Side-chain replacements in a minibinder against a barstar domain protein

The target is a barstar (barnase inhibitor) domain-containing protein from an Elusimicrobiota bacterium.

Target sequence: MIFIMNDNFLATPLPPDIADMTVFEAAAISASARRAGFAVFELDGAGMKAKPALMEHIARSLAFPGDFGENWDALIDYLGDMANFHKNNKILILIGAAAEIAGSDPALYSELRNVCGLACNNAREWSKGAVILKFIFIS

Starting minibinder sequence: SEEEEESSGGVSEENRKLAEEYEKKAKKLIERVEELAKSGSISNEERKKELEEAIKIIKKALEYAVDDEDKDIYRALIRLLKKQLKRLA

Co-folded model of the target and the binder:
């Protein structure tokens, strides 16, 4: 039986920007996202348990330009500009094993979530609502 | 031609039912594995074996899936479960 999805999450650049999901829920929404023309990216929380590793993993996995400074302010800016890097106004980022980040370093996890939210707000504002940027933390 | 359509429709409905049964089986297994992992009641090695079994079951669901939307969901699920396997390596 297919999990019932909140269609509005992907359909609007407006909040909510972040959702927490099981692997089954994430599979359903990522399939919907691909059908709707989203570029879907997958990060691995097991590789994101410390700030240096987190910065390196995100930059590599999302193909950031080589001038990325590996700090929180730079991360906000680069995540907010994903639509430009990837030539797609619809971006969904899945963060697998999110509980491993939270369990290892709760403060790091909290900062990552804040950064993701700020990036979504920037993407929305910079594009006057033309860009949809969403994050799913998979437990 | 009507008999052919009805016969084809009967097979499609049987396949849809089978896909749903495999989906439910896989969901139950995944949820149990996640519960045991949270409580520390399962080794990483046993987790790998159970996730491999879950992938096998979802591949059966995909085999019998009728609707393209369901097929896409099962493919996405297999992709995500394979990533979980790699994390346990």

All structures and binding outcomes here are computed predictions, and none has been tested by experiment.

The first design carries D72W in helix 3 of the binder, where Asp72 forms a salt bridge with target Arg35. Predicted affinity falls sharply relative to the parent, the best design so far and here the starting sequence. Trp72 packs against target Arg34 and Arg35, but this contact apparently cannot substitute for a negative charge beside the arginine.

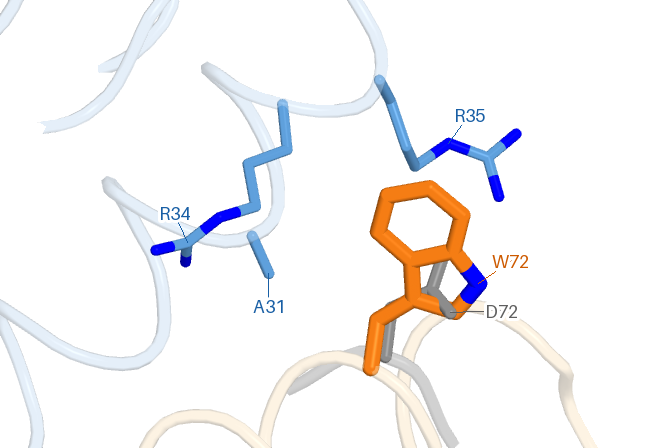
D72W near target Ala31, Arg34 and Arg35, with the old side chain gray, the new one orange and target residues blue. These views use one predicted model apiece and draw its polar contacts as dashes; the discussion ignores those that don't recur across predictions.

The next design combines E20H, I73V and R87L. Binder Glu20 has no stable target contact, Ile73 rests on target Ala28, and Arg87 pairs with target Asp44 while packing against Ala46 and Ala97. Modelled association is disfavored relative to the parent. His20 stays clear of the target, Val73 keeps Ala28, and Leu87 retains both alanines but loses Asp44. The missing salt bridge is a plausible cause, although it is not tested alone.

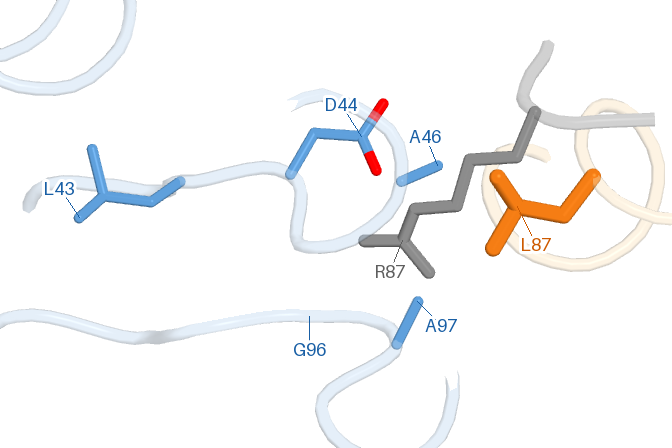
R87L with target Leu43, Asp44, Ala46, Gly96 and Ala97.

K27R, L77V and L80F alter the binder's nonpolar contacts. Lys27 in helix 1 lies against target Phe24, Leu77 covers target Val23, Phe24 and Ala27, and Leu80 contacts target Val23, Ala26, Ala27, Glu42 and Ile138. The set appears to hurt predicted binding. Arg27 keeps Phe24, but Val77 no longer reaches Ala27, and neither Phe80 nor binder Lys83 packs against Glu42. A new backbone hydrogen bond from binder Asp68 to target Arg35 does not compensate. The leucines may simply fit this surface better.

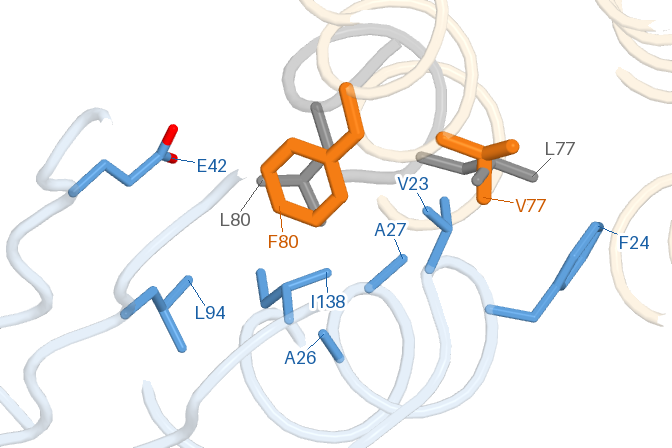
L80F and L77V with target Val23, Phe24, Ala26, Ala27, Glu42 and Ile138.

D72I, Q84M and R87E replace the binder's partners for target Arg35 and Asp44, along with Gln84, which grazes target Val23. Predicted affinity is greatly decreased. Ile72 only brushes target Ala31, Met84 remains marginal, and Glu87 puts a negative charge beside Asp44. Lost salt bridges and added repulsion probably both contribute.

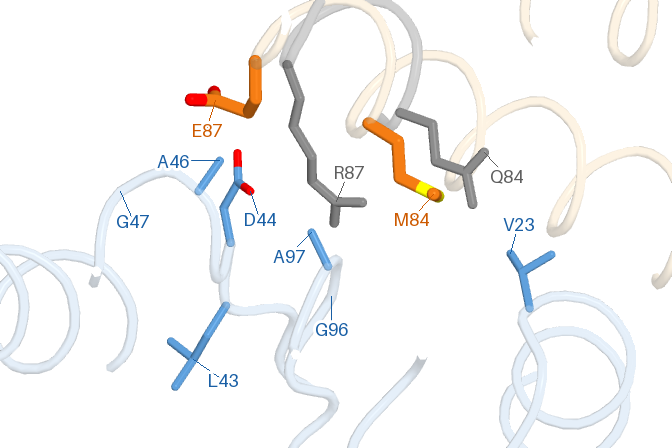
R87E and Q84M with target Val23, Asp44, Ala46 and Ala97.

Another design carries E23Q, D72G and L77I. In the parent, Glu23 lies at the edge of target Phe24, Asp72 pairs with Arg35, and Leu77 spans Val23, Phe24 and Ala27. Computed association is strongly disfavored. Gln23 now packs on Phe24, but Ile77 loses Val23 and Gly72 cannot pair with Arg35. Every replacement of Asp72 accompanies a large decline, which points to that salt bridge, though glycine may also weaken the helix.

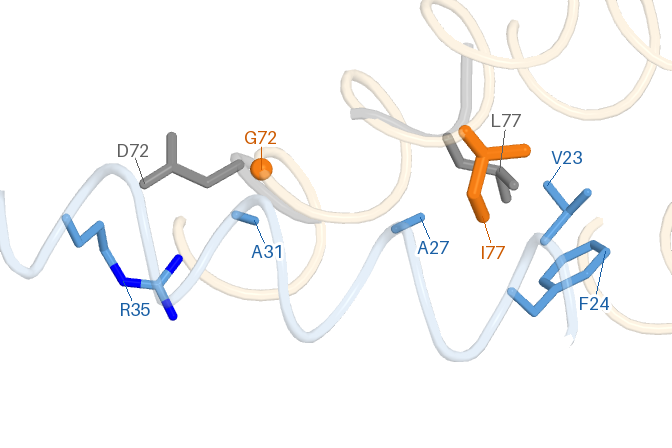
L77I and D72G with target Val23, Phe24, Ala27, Ala31 and Arg35.

E23Y, L80D and R87H change the binder residues beside target Phe24, on the patch around Val23, and opposite Asp44, respectively. The combination seems to hurt predicted binding severely. Tyr23 makes little contact, although binder Glu31 now packs on Phe24. His87 offers Asp44 a hydrogen bond in place of the salt bridge, and Asp80 only skims Val23 and Ile138. A carboxylate is probably ill suited to this largely nonpolar patch, especially with target Glu42 nearby.

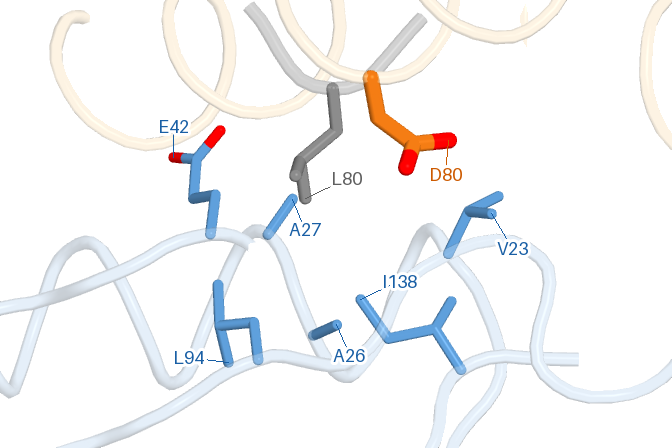
L80D with target Val23, Ala26, Ala27, Glu42 and Ile138.

A76L enlarges a helix 3 residue that sits against target Ala27. Predicted affinity decreases relative to the parent. Leu76 extends to target Ser30 and Ala31, while binder Leu80 loses Ile138 and Lys83 stops packing on Glu42. Leucine may be too long for this space, so that it gains local contact but unsettles the helix.

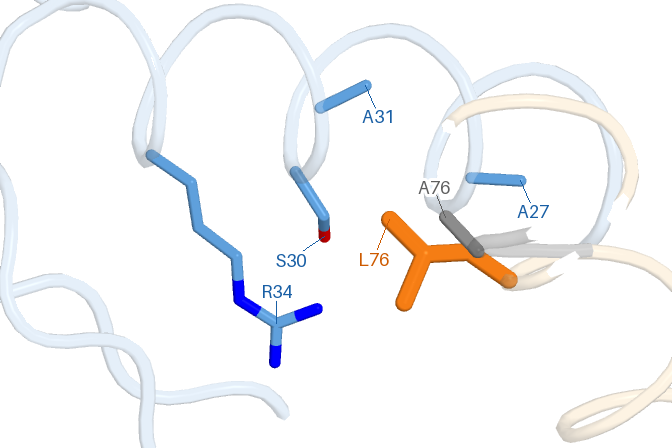
A76L with target Ala27, Ser30, Ala31 and Arg34.

A26L, I73W and L80F add bulk in helices 1 and 3. Binder Ala26 is just within reach of target Phe24, Ile73 lies on Ala28, and Leu80 occupies the patch between Val23 and Ile138. Modelled association is heavily disfavored. The binder shifts, with Trp73 spreading to target Ala31 and Ser32, Phe80 moving to Ser30 and Leu94, and Leu26 grazing Phe3. New contacts form elsewhere, but binder Lys27 leaves Phe24, Ala76 leaves Ala27, and the Asp72 salt bridge breaks. The original pose probably cannot accommodate so much volume.

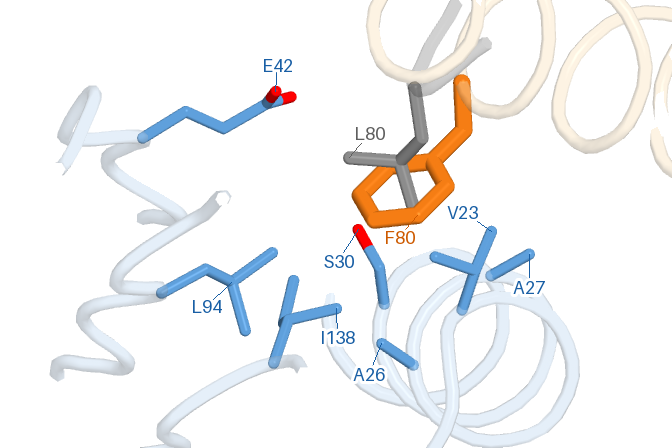
L80F with target Val23, Ala26, Ala27, Ser30, Leu94 and Ile138.

E2N changes a loop residue near the binder's N terminus that has no stable target contact. It appears neutral for predicted binding, and the parent is retained. Asn2 also stays away from the target, which likely explains the indifference.

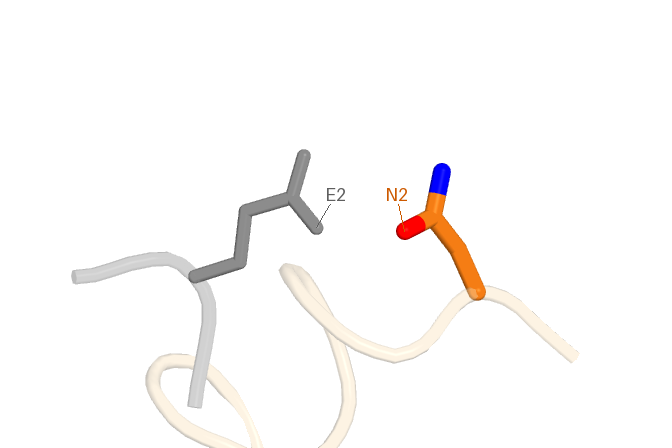
E2N, with the old binder laid onto the new pose and no target residue close enough to draw.

E34K reverses a charge in helix 1, where binder Glu34 lightly touches target Val23. Predicted affinity roughly matches the parent's, and the replacement is not kept. Lys34 grazes target Thr22 and Ser139, and binder Glu69 gains contact with target Arg35. Position 34 seems too peripheral for its charge to matter much.

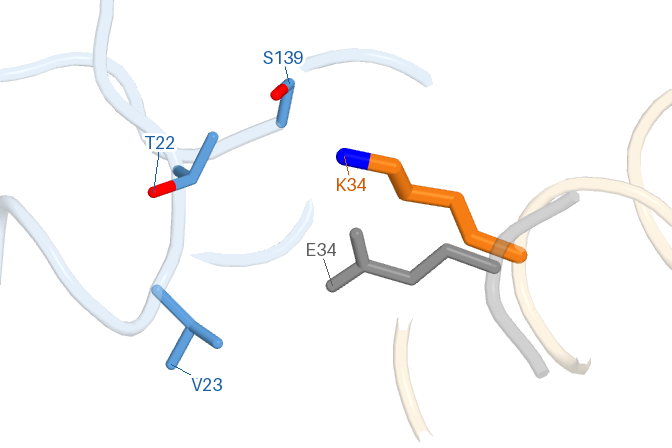
E34K with target Thr22, Val23 and Ser139.

I30V removes a methyl group from a helix 1 residue that packs on target Phe24. Computed association is favored over the parent, and this design becomes the new parent. Val30 keeps Phe24, and binder Glu69 packs on Arg35. That contact also appears in the neutral E34K design, so the contacts do not explain the gain. The smaller side chain may let the ring sit more comfortably.

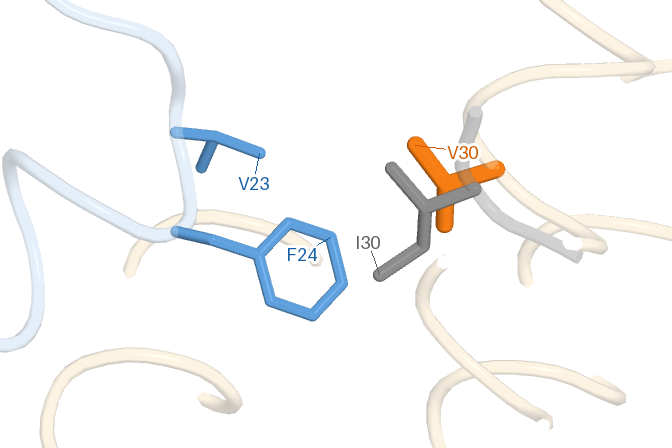
I30V with target Val23 and Phe24.

D68N neutralizes a helix 3 residue on the fringe of target Arg35. The replacement seems neutral for predicted binding and is not carried forward. Asn68 is equally peripheral, suggesting that a negative charge near Arg35 matters when it is placed to form a salt bridge, as at position 72.

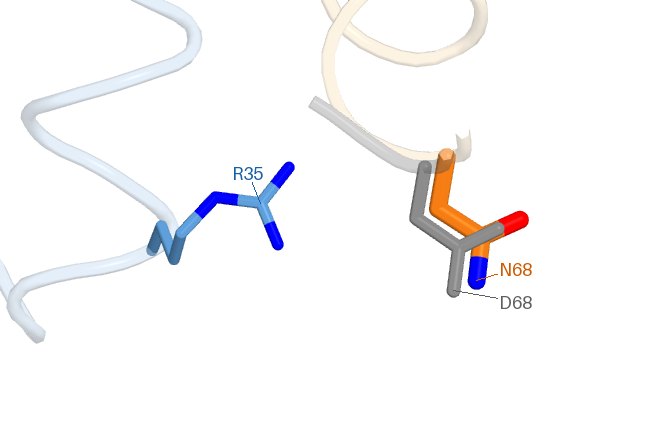
D68N with target Arg35.

E23V, I73T and A76V introduce small β-branched residues. In the parent, Glu23 skirts target Phe24, Ile73 contacts Ala28, and Ala76 contacts Ala27. Predicted affinity increases, and all three replacements join Val30 in the new parent. Binder Val23 and Ala26 now pack on Phe24, Thr73 touches both Ala27 and Ala28, and Val76 stays on Ala27. A fuller nonpolar enclosure of Phe24 and a closer fit to the alanines may be responsible, but no replacement is isolated. Binder Leu80 loses Ile138 and Lys83 its packing on Glu42, as with A76L, so those contacts appear dispensable.

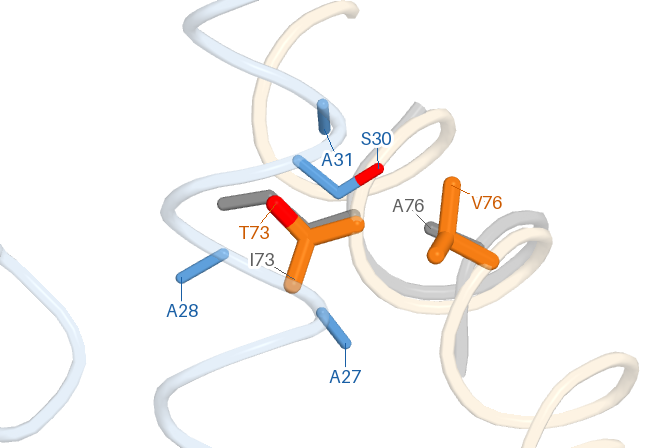
I73T and A76V with target Ala27, Ala28, Ser30 and Ala31.

V23E and V76A restore starting residues against target Phe24 and Ala27, while L80A shortens the leucine covering target Val23, Ala26 and Ala27. Modelled association is disfavored relative to the parent. Ala76 keeps Ala27, but Glu23 and Ala80 make only glancing contact, and binder Arg87 loses target Ala46. Reduced nonpolar packing is the likely cause, though the reversions cannot be separated from L80A.

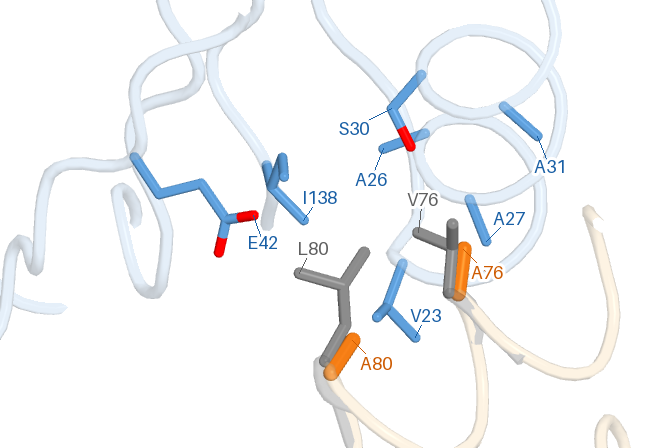
L80A and V76A with target Val23, Ala26, Ala27 and Ile138.

R79W, L80M and K83E alter that same leucine and the binder residues that form salt bridges with target Glu42. Arg79 also lies near the like-charged target Arg34. The set appears to hurt predicted binding. Met80 preserves the leucine's contacts, Trp79 packs on Glu42, and Glu83 has no stable partner. Losing the positive charges around Glu42 probably outweighs any relief of repulsion from Arg34.

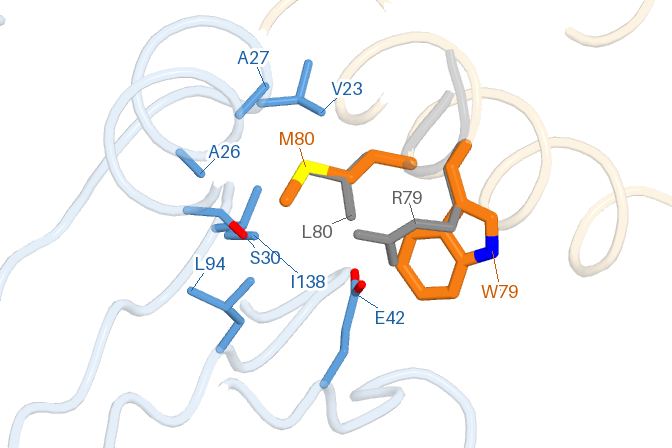
L80M and R79W with target Val23, Ala26, Ala27, Ser30 and Glu42.

K27I, I58W and R87F make the binder more hydrophobic. Lys27 packs on target Phe24, Ile58 in helix 2 just reaches it, and Arg87 pairs with target Asp44. Predicted affinity drops far below the parent's. Trp58 packs on Phe24, but binder Val23 and Ala26 lose the ring and Ile27 contacts target Met1 instead. Phe87 keeps Ala46 and Ala97 without the salt bridge. Both disruption around Phe24 and the lost charge pair may contribute.

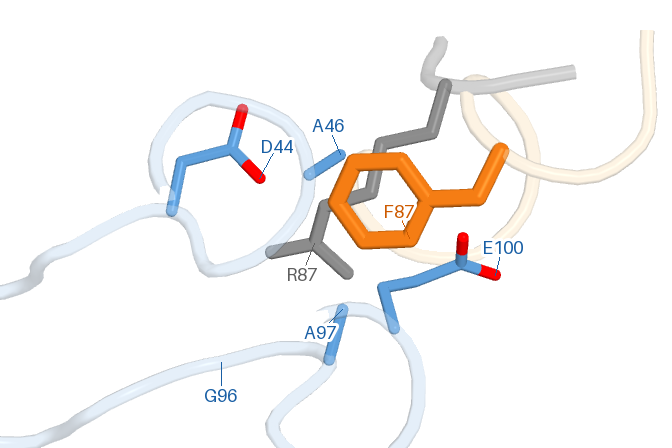
R87F with target Asp44, Ala46, Gly96, Ala97 and Glu100.

The best design overall carries E23V, I30V, I73T and A76V. Its modelled interface is confident, and its predicted binding is far better than that of the starting design.

Final minibinder sequence: SEEEEESSGGVSEENRKLAEEYVKKAKKLVERVEELAKSGSISNEERKKELEEAIKIIKKALEYAVDDEDKDTYRVLIRLLKKQLKRLA

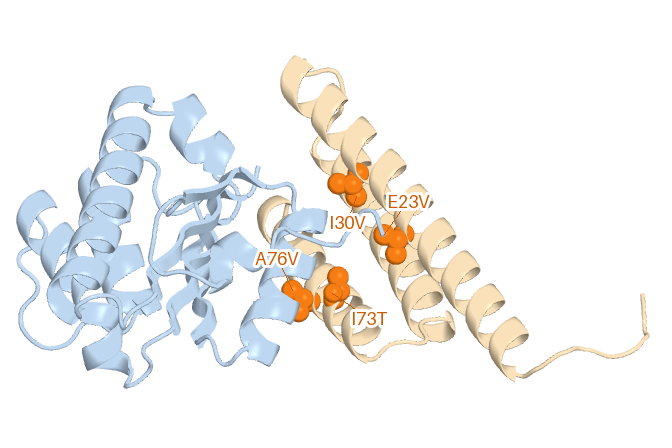
The final complex, with the target pale blue, the binder pale orange and side chains that differ from the start as orange spheres.

The predictions favor a compact nonpolar center bordered by complementary charges. Target Phe24 is best served by binder Val23, Ala26, Val30 and Lys27, the last presumably through its aliphatic stem. Binder Leu77, Leu80 and Leu81 cover target Val23 and its neighbors, while the modest Thr73 and Val76 suit the shallow surface of target Ala27 and Ala28. Around this center, the models favor aspartate at binder position 72 for target Arg35, positive residues at 79 and 83 for Glu42, and arginine at 87 for Asp44. Only the Asp72 preference among these charges is supported by a single replacement. Binder positions 2, 34 and 68 tolerate the changes tried. The predictions argue against trading salt bridges for hydrophobic contact, placing acidic residues beside target Glu42 or Asp44, replacing binder Leu80, or crowding the target's alanines and Phe24 with large side chains.